# Interface edits in a minibinder against a phage-like protein from Bacilli

The binder covered a surface of β-strands and adjoining loops on its target, a phage-like protein from Bacilli. Aliphatic and aromatic side chains lay there alongside lysines and arginines. All structures and binding outcomes described here were computed, and none was measured.

Target sequence: MNYKDRITLYYYSESRYNPETKRKEINKDNLGTFACNINSLTAENVRLEFGEITKDINVVRIPKVIGVNPTHALINSKQYKIVKVKHYQRTTSLFIKEVT

Starting binder, 88 residues: SAEEWLRSVLNFLVNVLKSFAADLEQDALDAFDIIIDIFFPGASRRTKQKGRRVYRRMHRAHVAGNRRRLRRLQRRLLRILRRMLRQQ

The predicted pose of the binder on its target:
């Protein structure tokens, strides 16, 4: 397995309502850029027996321990929401879906 | 079609298992559990466990370089995935 790809990890958190902009503000903490391996399944539209669904998932493996649970990621200028973080002794696995 | 999607899921699961070295069998099984829960939330625990056992054997076959066994096990996993879809 090689780690030719790059992923930038973020922790998004809501701050309080900003009365000047009349919006909730989002804090986007950059946690760093990491080498990784990416496996992807992309489905645009899938007609199933119980209806139409669109499902995608990406499994990202990082050869490093990350001390936090990131919430979002950037890969090749595309944003992803992190569905699950799995921490191992020397590696981290991320299960991510593209934000539409 | 549903069958084409199932084969895409199977191919994805095969690529994922290949990303886990020989000593990471449990990690591959954890990834399987997460992926299956995402794609087949209505599948029974019994069917998910059957799939998990096959996936373990697939990883062992891959690590051993046994391509013939891996292909046989892939066909078995596809049947189990088809059952999971029916359980939705």
């Amino acid at each position: 397995m090689n780690y030719k790809d790059r992923i930038t990890l973020y922790y998004y958190s809501e701050s309080r309502y900003n009365p000047e902009t009349k919006r909730k503000e989002i804090n986007k903490d950059n946690l760093g850029t990491f080498a990784c391996n990416i496996n992807s399944l992309t489905a645009e539209n899938v007609r199933l027996e119980f209806g139409e669904i669109t499902k995608d998932i990406n499994v990202v493996r990082i050869p490093k321990v990350i001390g936090v649970n990131p919430t979002h990621a950037l890969i090749n200028s595309k944003q992803y929401k992190i569905v699950k973080v799995k921490h191992y002794q020397r590696t981290t696995s991320l299960f991510i879906k593209e934000v539409t | 079609s549903a069958e084409e999607w199932l084969r895409s899921v199977l191919n994805f699961l095969v690529n994922v298992l290949k990303s886990f070295a020989a000593d990471l069998e449990q990690d591959a099984l954890d990834a399987f559990d997460i992926i299956i829960d995402i794609f087949f939330p209505g599948a029974s625990r019994r069917t998910k466990q059957k799939g998990r056992r096959v996936y373990r054997r697939m990883h062992r076959a891959h690590v051993a370089g046994n391509r013939r066994r891996l292909r046989r096990l892939q066909r078995r996993l596809l049947r189990i995935l088809r059952r999971m879809l029916r359980q939705q």

Initially, binder helix 1 rested F12 and V16 against the region around target V59, while helix 2 ran past target K84, K86, Y88 and F95. Each step edited the best design so far and was compared with it. Edited positions always belong to the binder.

## 1. L24->E

Loop residue L24 only grazed target R61. With glutamate in its place, the modelled interface improved greatly, and the edit was carried forward. E24 formed a salt bridge with R61, and binder D23 gained one with target R90, although binder D30 lost its bridge to target K86. A long polar side chain probably suited the arginine's guanidinium group better than a hydrocarbon did.

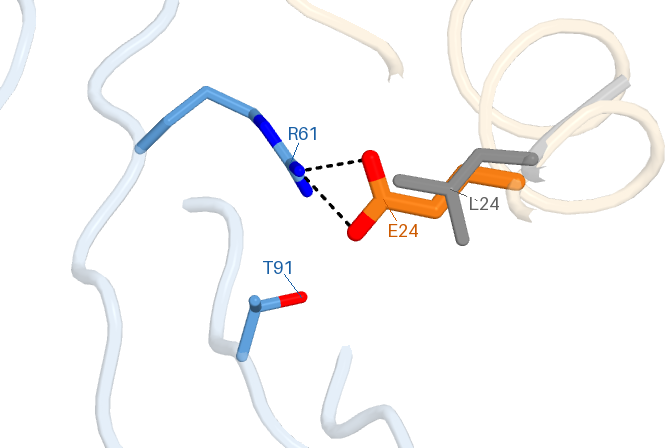
L24->E beside target R61 and T91, with the old side chain gray, the new one orange and target residues blue. In every panel, a dashed line is a polar contact in that particular model; the text counts only contacts that most of the models share.

## 2. W5->Y + S8->F + E24->Y

In helix 1, W5 and S8 lightly touched target A43 and L41, respectively, while E24 paired with target R61. The variant underperformed severely in silico and could not be placed reliably on the target. Loss of the salt bridge or crowding at position 8 may have contributed, but the edits were not separated.

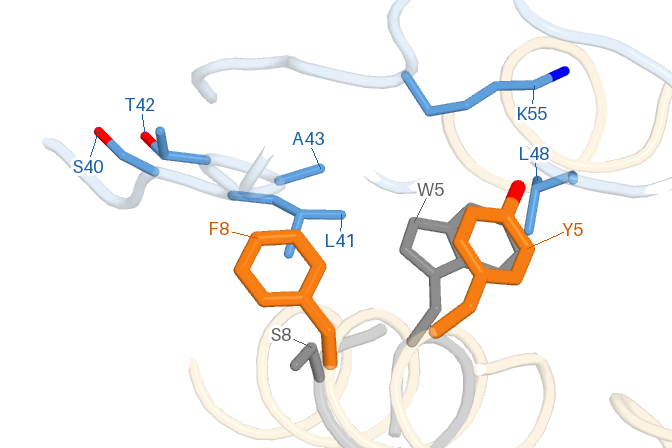
W5->Y + S8->F, overlaid on the earlier pose, near target L41, T42 and A43.

## 3. E24->S

This step shortened the loop side chain that bridged to target R61. The modelled interface deteriorated. S24 held no stable contact, binder D23 switched from target R90 to R61, and binder D30 regained its bridge to target K86. Serine was probably too short to reach R61, and the rearranged charges apparently did not compensate.

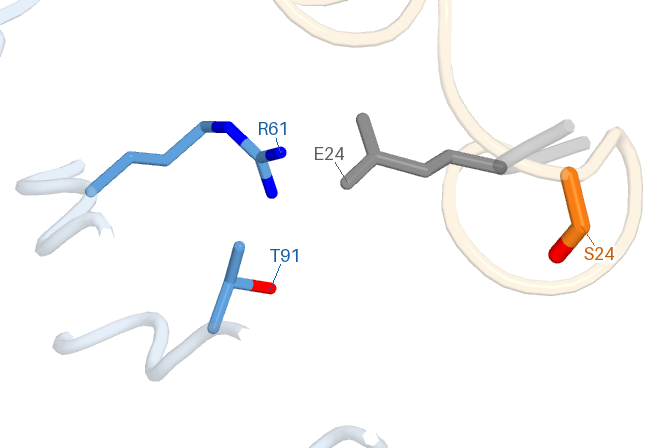
E24->S beside target R61 and T91.

## 4. L85->F

L85, in helix 4, had no persistent contact with the target in the best design so far. Phenylalanine left the modelled interface about as good as before and was not kept. Although binder D30 recovered its bridge to target K86, F85 itself found no partner, which may explain why its extra bulk mattered little.

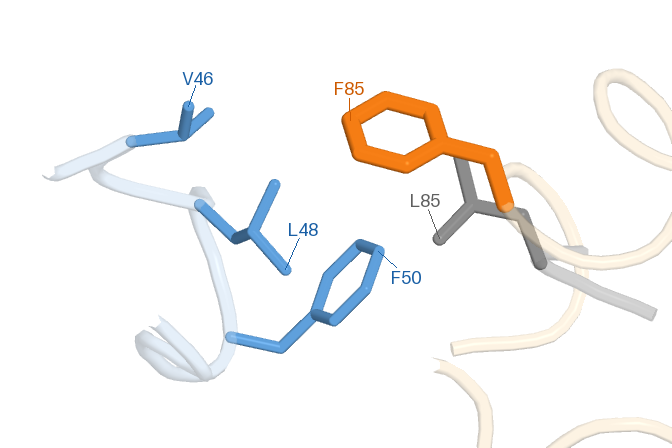
L85->F with target V46, L48 and F50.

## 5. S19->N + D27->E + I34->D

S19 in helix 1 lay against target M1. In helix 2, D27 contacted target Y88, and I34 contacted target K84, K86 and F95. Together, the edits made the modelled interface deteriorate sharply.

N19 added hydrogen bonds to target N39 and R61, E27 stayed on Y88, and D34 formed salt bridges with both lysines, while binder A31 lost contact with target F95. The new polar pairs may not have repaid the cost of shedding water, though no single edit could be blamed.

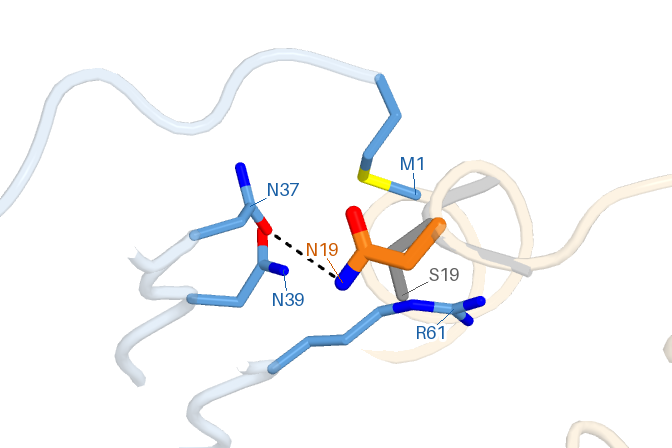
S19->N among target M1, N37, N39 and R61.

## 6. F20->Y

Loop residue F20 leaned against target R61. The tyrosine variant performed about equally in silico, so F20 stayed. Y20 kept the arginine contact, and binder D30 gained a hydrogen bond to target Y88. The aromatic ring common to both residues was probably the useful part.

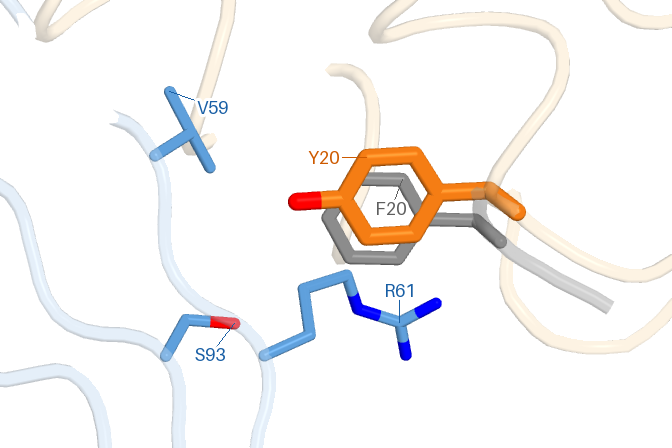
F20->Y with target V59, R61 and S93.

## 7. E24->Q

Glutamine removed the charge from the side chain paired with target R61 while preserving its length. The modelled interface held level, and E24 was retained. Q24 hydrogen-bonded to R61, and binder D30 again bridged to target K86. Taken with the leucine and serine results, this suggested that reaching R61 with a polar group mattered more than formal charge.

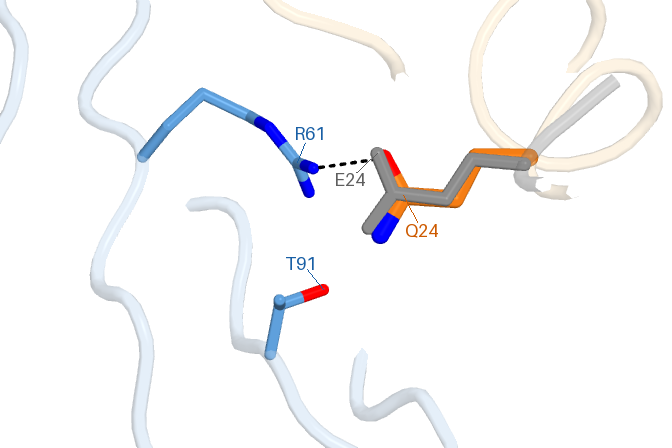
E24->Q beside target R61 and T91.

## 8. W5->E + V16->A + D30->Y

V16 in helix 1 sat against target N39 and V59. W5 only brushed target A43, as D30 in helix 2 did target K86 and Y88. In silico, the combination underperformed by a wide margin, and no dependable pose emerged. Alanine may have left a gap over V59, but the other edits could also have been responsible.

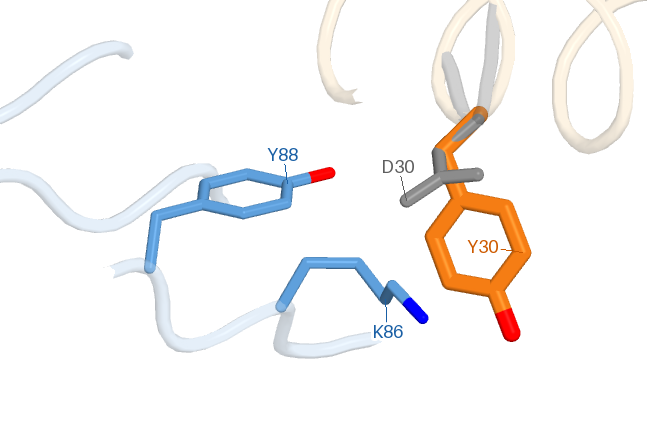
D30->Y, overlaid on the earlier pose, near target K86 and Y88.

## 9. I34->S

I34 in helix 2 rested on target K84, K86 and F95. The serine variant outperformed the best design so far in silico and replaced it, carrying E24 and S34 forward.

S34 touched only F95, and the pose shifted. Binder S8 met target L41, and binder F12 and N15 met target M1, while F12 left target S40, L41 and I57. Removing the β-branched isoleucine perhaps let the binder settle differently, so the benefit may have arisen away from the edit.

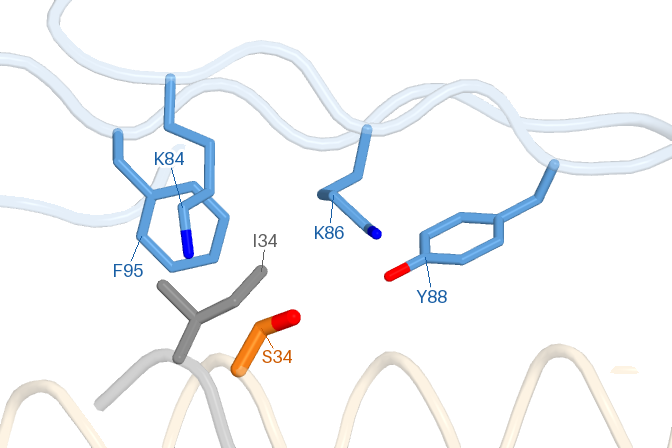
I34->S among target K84, K86, Y88 and F95.

## 10. S1->N + W5->L + E24->S

In the shifted pose, terminal S1 grazed target N45. W5 hydrogen-bonded to the backbone of target T42 and lay on A43, N45 and V46, while E24 contacted target Q89 and formed a salt bridge with R90. The modelled interface deteriorated greatly, leaving the binder's placement uncertain. Leucine lacks tryptophan's broad ring and hydrogen-bond donor, and serine lacks glutamate's reach, so two attachment points may have weakened at once.

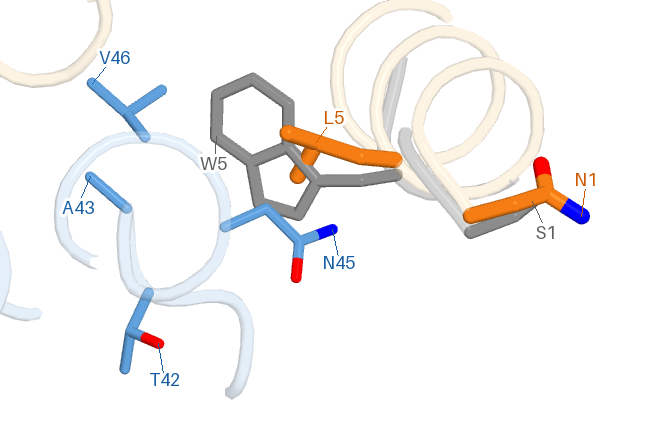
S1->N + W5->L, overlaid on the earlier pose, near target T42, A43, N45 and V46.

## 11. F12->Q

F12 in helix 1 covered target M1, N39 and V59. Glutamine underperformed in silico. Q12 kept contact with N39 and hydrogen-bonded to the backbone of target I57 and V59, but the pose moved, and binder E24 lost its contact with target Q89 and its hydrogen bond to the R90 backbone. This partly nonpolar patch seemed to favor hydrophobic cover over added hydrogen bonds.

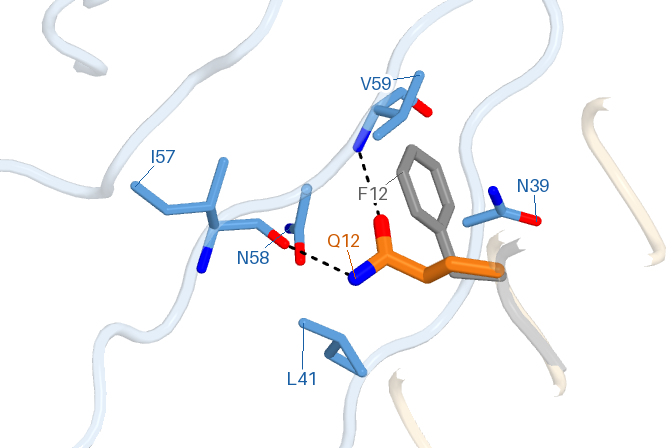
F12->Q near target N39, I57 and V59, with the old binder overlaid on the new pose.

## 12. D23->Q + D30->L + L85->F

Loop residue D23 bridged to target R90, D30 bridged to target K86 and hydrogen-bonded to Y88, and L85 skimmed target V46 and F50. With all three replaced, the modelled interface deteriorated. The binder adopted a different pose, with L30 against target K84, K86, S93, L94 and F95, while Q23 and F85 made no lasting contact. The new packing may not have offset the removal of two acids facing a basic surface.

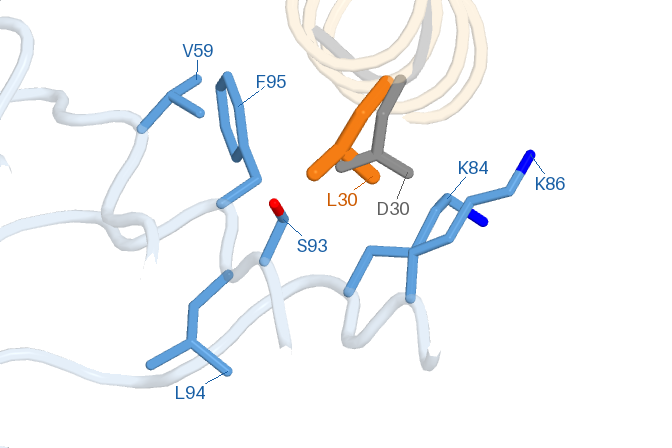
D30->L near target K84, K86, S93 and F95, with the old binder overlaid on the new pose.

## 13. D30->E

This edit added one methylene to the acid that engaged target K86 and Y88. The variant underperformed in silico. E30 lost the salt bridge and hydrogen bond and scarcely reached Y88. Helix 1 contacts also changed, with binder F12 and N15 leaving target M1. Because the charge was conserved, aspartate's shorter geometry was the likely advantage in this pose.

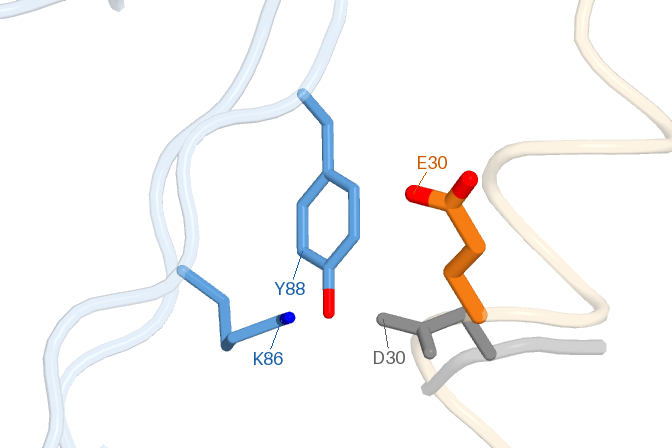
D30->E beside target K86 and Y88.

## 14. F12->L + A31->D + S34->E

F12 contacted target M1, N39 and V59. In helix 2, A31 lay against target Y88 with a backbone hydrogen bond, and S34 touched target F95. The modelled interface improved, and all three edits were carried forward alongside E24.

The pose shifted, placing L12 on target N39, S40 and L41. D31 kept the backbone bond, added hydrogen bonds to target Y88 and S93, and touched F95, while E34 lay along target K84, K86 and F95. Binder S8 gained a hydrogen bond to the backbone of target T42, and binder V9 met target L41. Retained hydrophobic cover and a richer polar network plausibly helped, although no edit was tested alone.

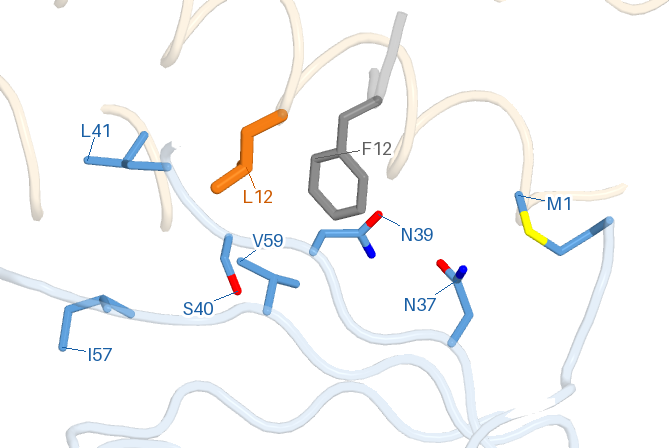
F12->L among target M1, N39, S40, L41 and V59.

## 15. E24->Q

By this step, E24 formed its salt bridge with target R90. Substituting the amide made no appreciable difference in silico, and glutamate stayed. Q24 only brushed target R61, R90 and T91, suggesting that this bridge was dispensable in the current pose.

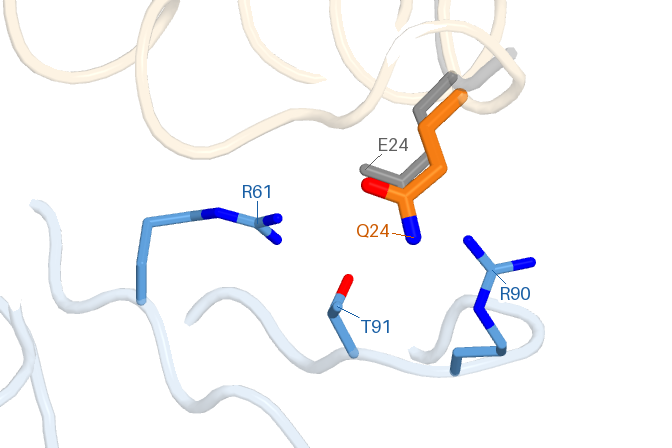
E24->Q near target R61, R90 and T91.

## 16. E34->L

E34 lay along target K84, K86 and F95. The modelled interface neither improved nor deteriorated with leucine, which was not adopted. L34 touched the same residues, so the position probably contributed through its carbon chain more than its charge. Lysines can accept such contact along their long aliphatic stems.

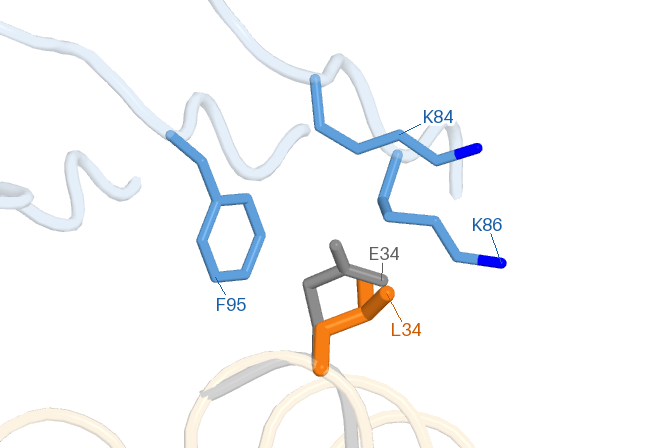
E34->L against target K84, K86 and F95.

## 17. F20->N + E34->L + L85->D

F20 contacted target R61 and Y88, E34 contacted target K84, K86 and F95, and L85 now rested on target L48. This variant underperformed heavily in silico and yielded no trustworthy pose. Since E34->L alone had been neutral, the likelier causes were loss of the ring at position 20, a charge placed beside nonpolar L48, or both.

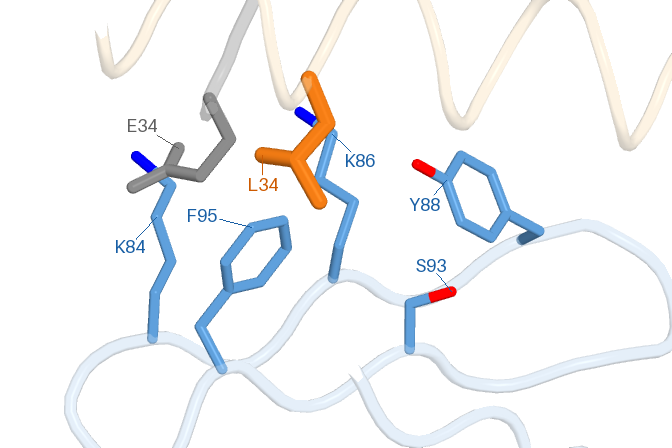
E34->L with target K84, K86, Y88, S93 and F95.

## 18. D23->N

Loop residue D23 formed a salt bridge with target R90. Its neutral counterpart roughly matched the best design so far in silico and was not kept. N23 had no stable partner, binder E24 also lost R90, and binder V9 left target L41. The contacts did not explain why these losses were tolerated.

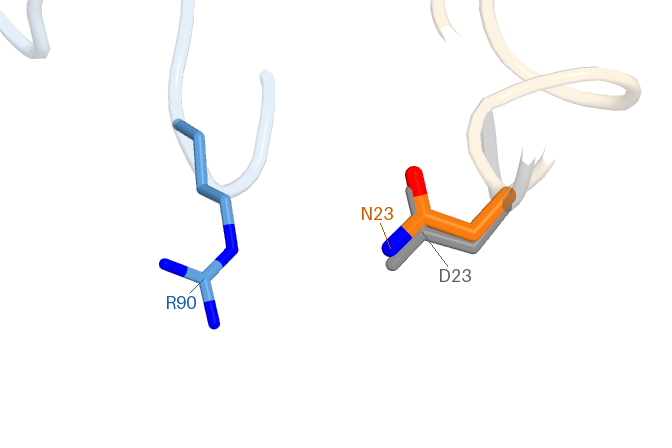
D23->N beside target R90.

## The best design and what the predictions favored

The best design overall came from step 14 and greatly outperformed the start in silico. It differed by F12->L + L24->E + A31->D + I34->E, and its interface was predicted with confidence.

Final binder: SAEEWLRSVLNLLVNVLKSFAADEEQDALDDFDEIIDIFFPGASRRTKQKGRRVYRRMHRAHVAGNRRRLRRLQRRLLRILRRMLRQQ

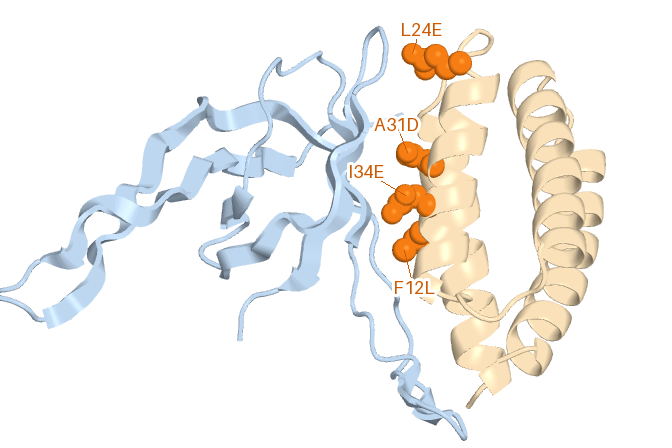
The final complex, with the target pale blue, the binder pale orange and side chains that differ from the start as orange spheres.

On helix 1, the predictions favored hydrophobic cover over target N39, L41 and V59, supplied by binder V9, L12 and V16. In the following loop, either phenylalanine or tyrosine served at position 20 against target R61. Position 24 favored a long polar side chain, glutamate or glutamine, near target R61 and R90.

On helix 2, the favored design set D27, D30 and D31 around target Y88, with D31 also hydrogen-bonding to target S93. Position 34 accepted glutamate or leucine in the final pose. Binder I35, I38 and F39 added nonpolar contact across target L41, K55, I57, V59 and F95, but were never varied.

The predictions disfavored glutamine at binder position 12, leucine or serine at 24 and glutamate at 30, and placed isoleucine below serine at 34. Combinations that removed W5, V16 or the ring at position 20 fared very poorly, as did the one that introduced D34, although individual effects remained unresolved. Extra hydrogen bonds and salt bridges did not by themselves ensure better predicted binding.